# An antibody Fv against a DUF1993 domain-containing protein

The binder covers a patch where a helix of the target runs into a short, acidic turn, with a separate loop lying alongside. The target is a DUF1993 domain-containing protein, possibly just one domain of it. Nothing here has been made or tested, so the structures and binding effects are all predictions.

Target sequence: MLQARLFPDMFPLVRQVQIAADFSKGIASRLAGAEVPSWPDTEVSFADLQALIAKALAHIGSFEPEQFDSSESREIVLRPGTPKEKKLTAGAYLLHYGLPQFFFHVTTTYAILRHNGVEVGKRDYMGAY

Starting heavy and light variable domains: VH: QVQLVQSGAEVKKPGASVKVSCKASGYAFTNHAIHWVRQAPGQGLEWIGKIFNRDGRTHFNQKFEDRATLTVDRSTSTVYMELSSLRSEDTAVYYCAKRSIGFFGYWGQGTTVTVSS VL: DIQMTQSPSSLSASVGDRVTITCRTSGNVKSYLAWYQQKPGKAPKLLIYNAKNLMDAVPSRFSGSGSGTDYTLTISSLQPEDFATYYCQHSGYYPATFGGGTKVEIK

The predicted pose of the binder on its target:
């Protein structure tokens, strides 16, 4: 299941989860004005992926709410030093890049699981709101 | 792994000051805050305040604002809590703590401060 | 400020008993509530976050429930190592406040 893909040229399930966790980590760190930590992509089991998710949640929850008070004034630099480098306001980063990327990979994860017979639905995806 | 290691026990006379250290390791220290919580003998937990490790900005419980000082030494990843004008009721175990998952997931071992004449 | 009222303040129970501890808040804390266990001479240990989620390595006999202003910690089958004081804490508003604690004594 971890190597299942929604389509041949798309990343497998394990990579979709890794990338989603990376975006959650990156969004929180950048908007808090913090250094984005580097986490190796070493997961090879569902247990490893659960540990990765727990690590991401712990990281996000380690920031104080006040760290986000001046986020609107921050310039966010993506892929610095590459041809694809982008400089964004915090608002543009969050709404037009970070969240869309995160939800793309979460939705793709859901789609791979659903396509392979796991009994998850839209209610499971949405959770409580 | 995240560790918070505190300085040793202190015995002080009323009217003195005490300074307790909390040395942090295992994470990006300057990205986070350190909180201080105390516990008098036989009593519950009481939040003293916090310091942001990057810029030294503080937020205190109003009860302690006049007597507590928090400082940070970024070069040693160490936070200091100083409590002045000590009274016998300040006898307590003083803990430093760090947030994880939105709550205090990591705690120092505690520093006993005894105030006696 | 959110006031945290824990009850009971202490209890005695036998090994195997079901133990229930409550935490009532003066305002809606939207499940941003934690439970800590503290043993004598030790720092508090985070057991449950966001009202119902167990920390890693916490035995499954511990559970949390509730919403709004009423929250409950349950130990389904009390063990000798569960002798401790338990604290609730909210984290959504300043100042962060703790409940008064519940001391659990094993008969």

On the target, the helix presents L57, A58, G61 and S62, followed by F63 and the glutamates E64 and E66, with Q67 just beyond. The neighboring loop carries A34 and E35. Antibody residues are numbered sequentially along each chain. Each trial mutates the best design so far, called the reference.

## CDR-H2 and the acidic turn

What does heavy-chain R57→H, in CDR-H2, do to binding? Predicted affinity decreases, and the starting design remains the reference. The arginine only brushes target E66, and the histidine variant cannot be placed reliably on the target. Histidine is shorter and mostly uncharged, so it may lose a longer-range attraction to the acidic turn, though so faint a contact explains little.

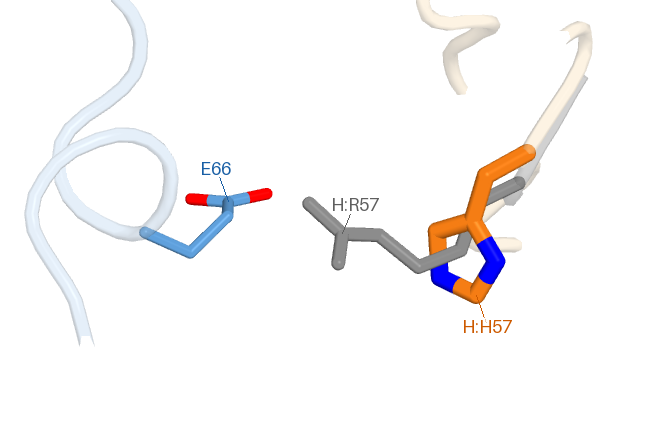
Heavy-chain R57→H near target E66, with the old side chain in gray, the new one in orange and target residues in blue. Here and below, any dashes link polar atoms that lie close in one sampled model; only those that persist from model to model count as bonds in the text.

How does heavy-chain F52→I, in the same loop, fare? It is computed to be favorable and becomes the reference. The phenylalanine lies against target E64, E66 and Q67, while isoleucine keeps E64 and Q67 but leaves E66. Heavy-chain R57 now rests against E66 and hydrogen-bonds to its backbone. Heavy-chain R99 gains contact with target G61, although heavy-chain H32 loses its packing against target S62. Removing the ring plausibly gives a polar neighbor better access to the glutamate.

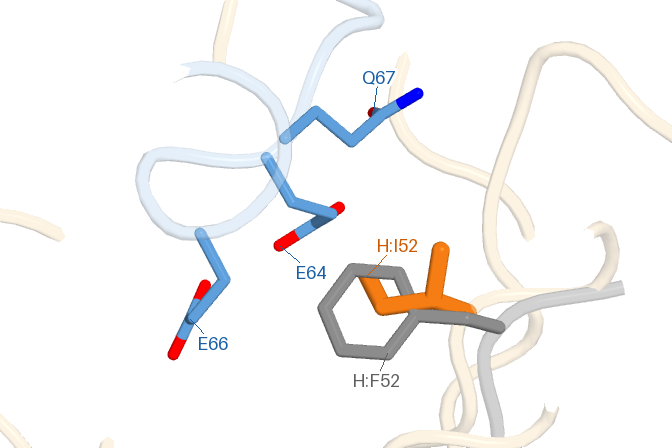
Heavy-chain F52→I beside target E64, E66 and Q67.

What follows when heavy-chain I52→W is paired with heavy-chain H59→V? Predicted affinity decreases sharply, and neither mutation is kept. In the reference, I52 touches target E64 and Q67, and H59 hydrogen-bonds to E66. The variant has no dependable binding geometry. Tryptophan may crowd the turn, and valine cannot supply that hydrogen bond, but this trial does not separate the two effects.

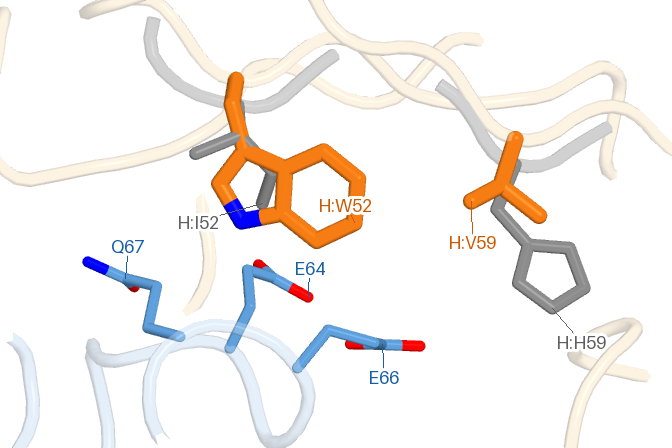
Heavy-chain I52→W and H59→V with target E64, E66 and Q67.

## The basic residues facing S62, E64 and E66

Does heavy-chain K98→H, at the base of CDR-H3, make a difference? It is predicted to be harmless but no help, so the reference keeps lysine. Both side chains merely graze target S62. The lysine forms no salt bridge with the target, which may be why its charge is dispensable in this design.

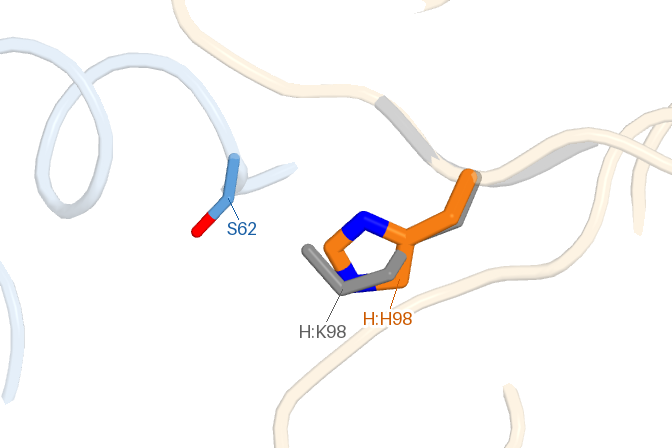
Heavy-chain K98→H near target S62.

What about heavy-chain K50→A in CDR-H2 together with heavy-chain R99→N in CDR-H3? The pair is computed to be strongly unfavorable and is dropped. K50 forms salt bridges with target E64 and E66, while R99 lies along G61 and S62 and also pairs with E64. With both replaced, the model finds no convincing way to seat the antibody. The likely cause is that short, neutral side chains leave the glutamates without counter-charges, though each mutation's share is unknown.

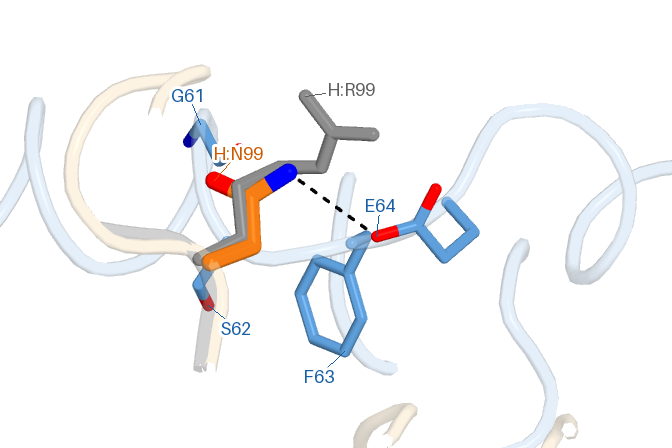
Heavy-chain R99→N with target G61, S62, F63 and E64.

And if heavy-chain R57→K is combined with heavy-chain R99→Y? A large decrease in affinity is predicted, leaving the reference in place. R57 holds the backbone of target E66 and R99 holds the carboxylate of E64, whereas the variant's position on the target is uncertain. Lysine preserves charge but lacks arginine's broad hydrogen-bonding head, and tyrosine offers bulk without charge. Either or both could be responsible.

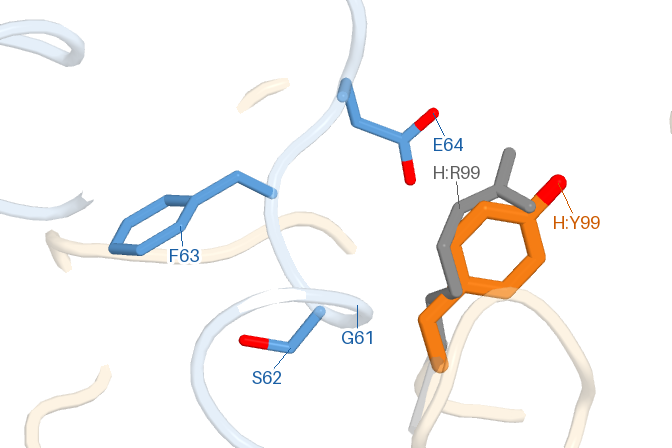
Heavy-chain R99→Y with target G61, S62, F63 and E64.

## The CDR3 loops along the helix and turn

What comes of heavy-chain S100→L in CDR-H3 plus light-chain Y94→H in CDR-L3? Predicted affinity hardly moves, and the reference stands. The serine barely reaches target A58 and G61, while leucine settles against A58. The tyrosine both touches and hydrogen-bonds to target E66, and histidine retains only the hydrogen bond.

Elsewhere, heavy-chain H59 replaces heavy-chain R57 in lying against E66, heavy-chain H32 regains its packing on target S62, and heavy-chain R54 bonds to the backbone of target G33. The gains and losses may simply cancel.

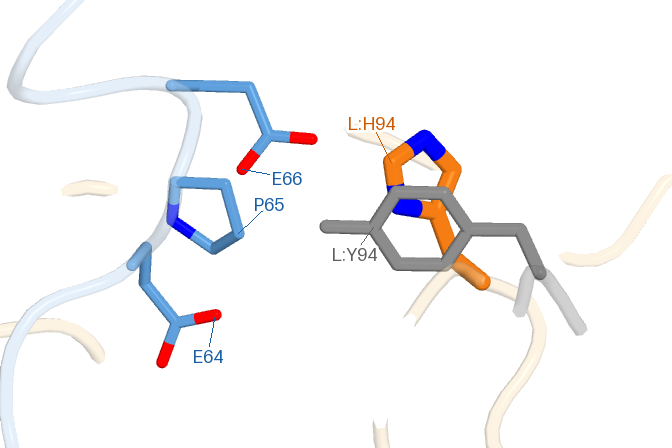
Light-chain Y94→H with target E64, P65 and E66.

How does light-chain Y94→S do on its own? Predicted affinity increases greatly, and this becomes the reference. Serine gives up the ring's contact with target E66 but hydrogen-bonds to that residue through both its side chain and its backbone. A small hydroxyl-bearing residue may let the glutamate approach the loop more closely than the ring of tyrosine or histidine does.

The heavy chain adjusts as well. Its H59 now leans on E66 in place of its R57, and its I52 leaves target E64. At target S62, heavy-chain K98 gains a hydrogen bond, while heavy-chain H32 trades one for packing.

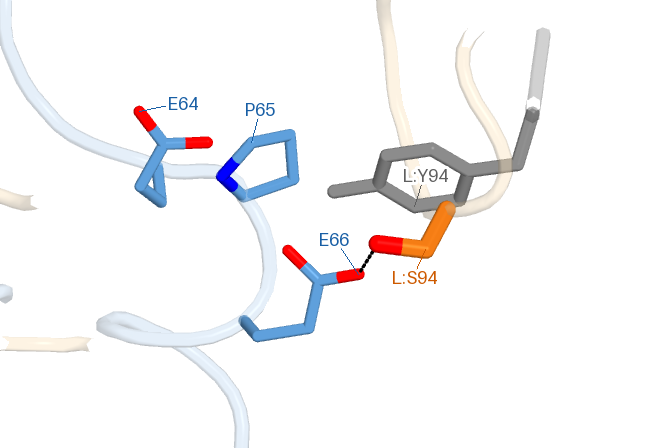
Light-chain Y94→S with target E64, P65 and E66.

What is the effect of heavy-chain R99→M alone? It is predicted to be very harmful, so arginine stays. The arginine runs along target G61, S62 and E64, bonds to S62 through its own backbone, and forms a salt bridge with E64. Methionine retains only contact with S62. Light-chain S94 also loses its hydrogen bonds to E66, and the side-chain bond to S62 passes from heavy-chain K98 back to H32.

Methionine is long and flexible like arginine, so the missing charged head is the likeliest cause. That reading also fits the earlier variants with asparagine and tyrosine here.

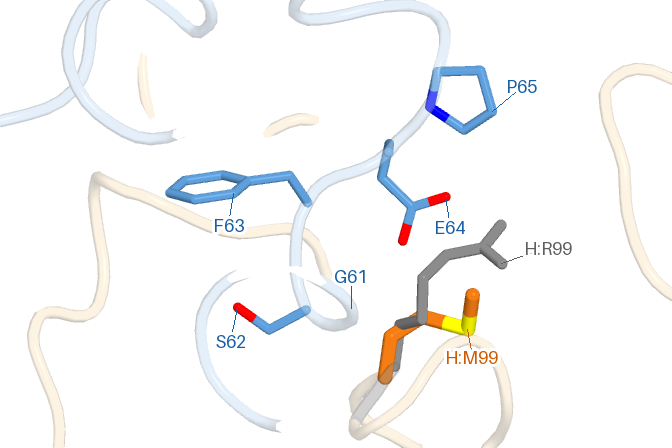
Heavy-chain R99→M with target G61, S62, F63, E64 and P65.

## CDR-H1 and the surrounding rim

What happens with heavy-chain A33→H in CDR-H1? Predicted affinity decreases steeply, and the reference is unchanged. The alanine's methyl group sits directly against target E64, and the histidine variant yields no trustworthy complex. Although histidine can hydrogen-bond to a glutamate, there is probably too little room for its ring at this spot.

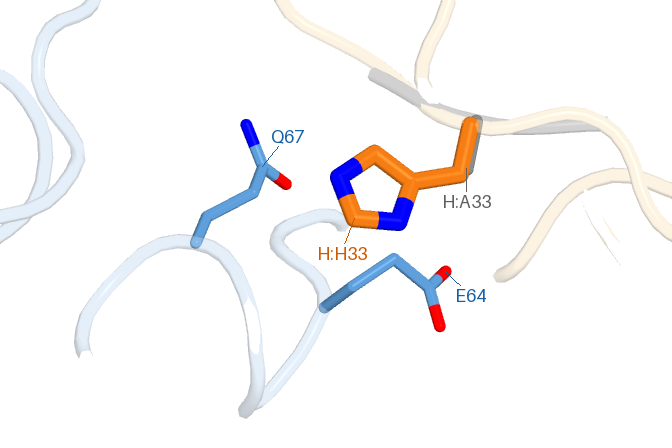
Heavy-chain A33→H, laid onto the reference's pose, with target E64 and Q67.

How do heavy-chain N31→D in CDR-H1 and heavy-chain I101→F in CDR-H3 fare together? They are predicted to be helpful, and both enter the reference. Aspartate keeps asparagine's contacts, touching target A34 and hydrogen-bonding to the backbone of E35 and, through its own backbone, to Q67. The isoleucine touches target L57, whereas phenylalanine spreads across A54, L57 and A58.

Heavy-chain H32 recovers its bond to target S62 as heavy-chain K98 and R99 lose theirs, and light-chain S94 loses its backbone bond to E66. Fuller coverage of the nonpolar helix face is an appealing explanation for the gain, but neither mutation is tried alone.

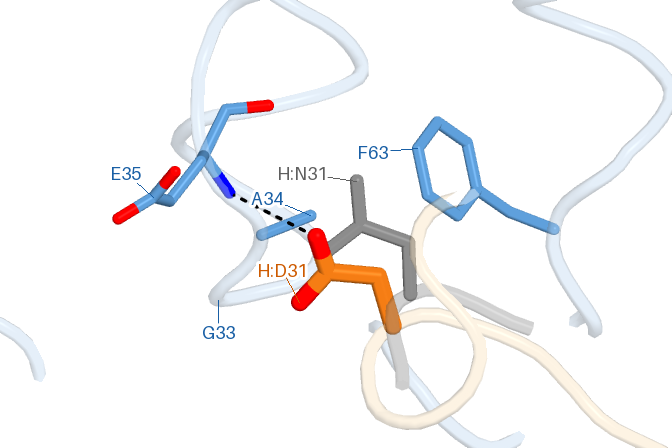
Heavy-chain N31→D with target G33, A34, E35 and F63.

Back in CDR-H2, does heavy-chain I52→L matter? It is computed to be roughly neutral, and isoleucine is retained. The isoleucine rests against target Q67, while leucine rests against E66 instead. These isomers have the same size and nonpolar character, and the position seems to accept either branching pattern.

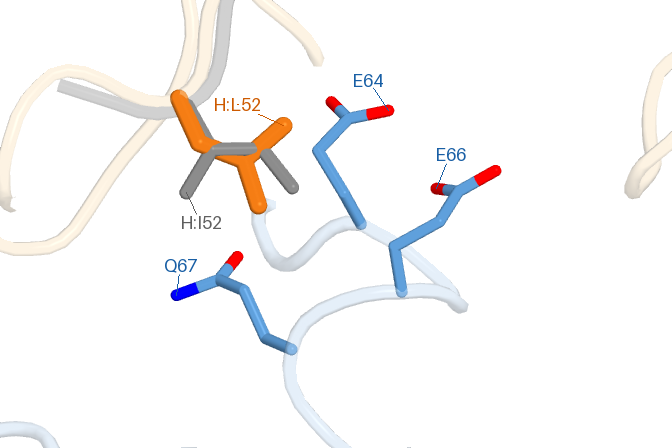
Heavy-chain I52→L with target E64, E66 and Q67.

What if heavy-chain I52→P is joined by heavy-chain S100→Y? The combination is predicted to be very harmful and is set aside. Proline gives up isoleucine's hold on target Q67 and makes no lasting contact. Tyrosine lies against target A58, where serine only skims A58, G61 and S62. Heavy-chain R57 loses its bond to the E66 backbone, and heavy-chain R99 slips off G61. Proline may distort CDR-H2, or tyrosine may displace CDR-H3, and the pairing leaves both possibilities open.

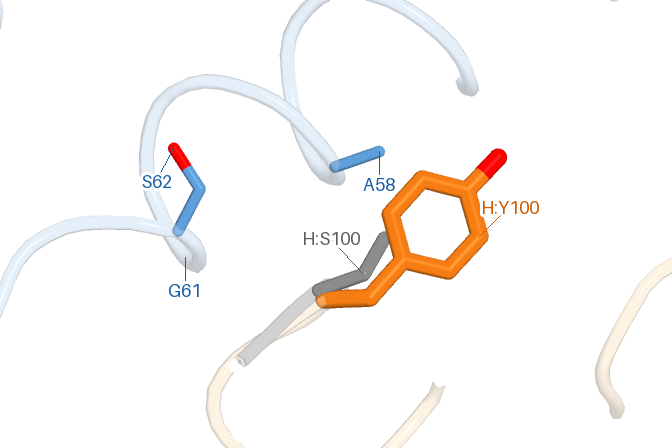
Heavy-chain S100→Y with target A58, G61 and S62.

What results from heavy-chain A33→W with heavy-chain H59→N? The pair is computed to be highly unfavorable, so the reference holds. Tryptophan keeps alanine's contact with target E64 and extends to Q67, but asparagine loses histidine's steady contact with E66. Heavy-chain H35 no longer presses against E64, and heavy-chain R57 loses its bond to the E66 backbone. Crowding at position 33 would agree with the histidine trial there, although the change at 59 may contribute too.

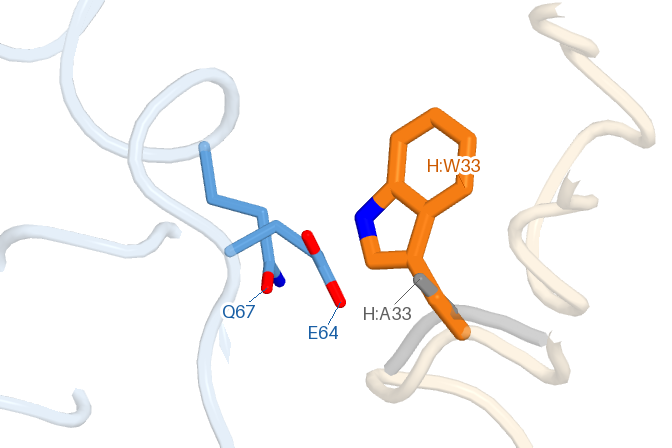
Heavy-chain A33→W with target E64 and Q67.

## The whole interface

The best design carries heavy-chain N31→D, F52→I and I101→F, together with light-chain Y94→S. Its predicted affinity is far higher than that of the starting design, and its interface is modelled with confidence.

Final sequences: VH: QVQLVQSGAEVKKPGASVKVSCKASGYAFTDHAIHWVRQAPGQGLEWIGKIINRDGRTHFNQKFEDRATLTVDRSTSTVYMELSSLRSEDTAVYYCAKRSFGFFGYWGQGTTVTVSS VL: DIQMTQSPSSLSASVGDRVTITCRTSGNVKSYLAWYQQKPGKAPKLLIYNAKNLMDAVPSRFSGSGSGTDYTLTISSLQPEDFATYYCQHSGYSPATFGGGTKVEIK

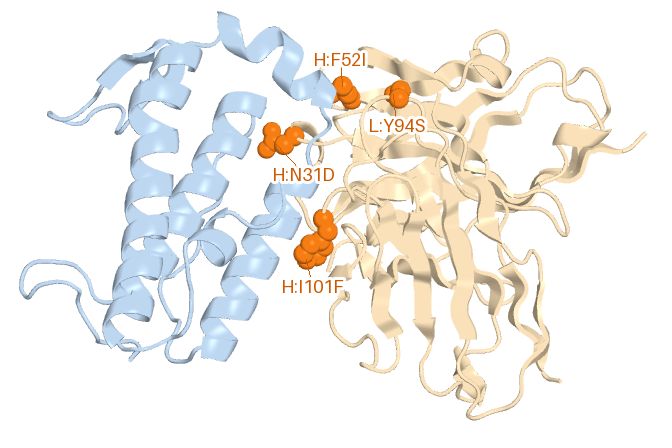
The final complex, with the target in pale blue, the binder in pale orange and side chains that differ from the start as orange spheres.

The predictions favor a binder built around target E64 and E66. Heavy-chain R99 supplies a positive charge to E64, and heavy-chain K50 pairs with both glutamates. Heavy-chain H35 hydrogen-bonds to E64, with the small heavy-chain A33 close beside it. Around E66, the favored residues are arginine at heavy-chain 57, histidine at heavy-chain 59 and serine at light-chain 94, although in the final model the light chain's clear contact comes from Y93, against target P65 and E66.

At the edges, the models prefer a medium aliphatic side chain at heavy-chain 52. Heavy-chain H32 and the backbone of heavy-chain G102 hold target S62 and G61, respectively. Phenylalanine at heavy-chain 101 covers the nonpolar helix face, though its predicted benefit is seen only alongside aspartate at heavy-chain 31.

The predictions argue against removing the positive charges that meet the glutamates, especially heavy-chain R99, and against rings at heavy-chain 33 or 52. On this surface, they favor well-placed charges and hydrogen bonds, with enough room left for the acidic turn to reach them.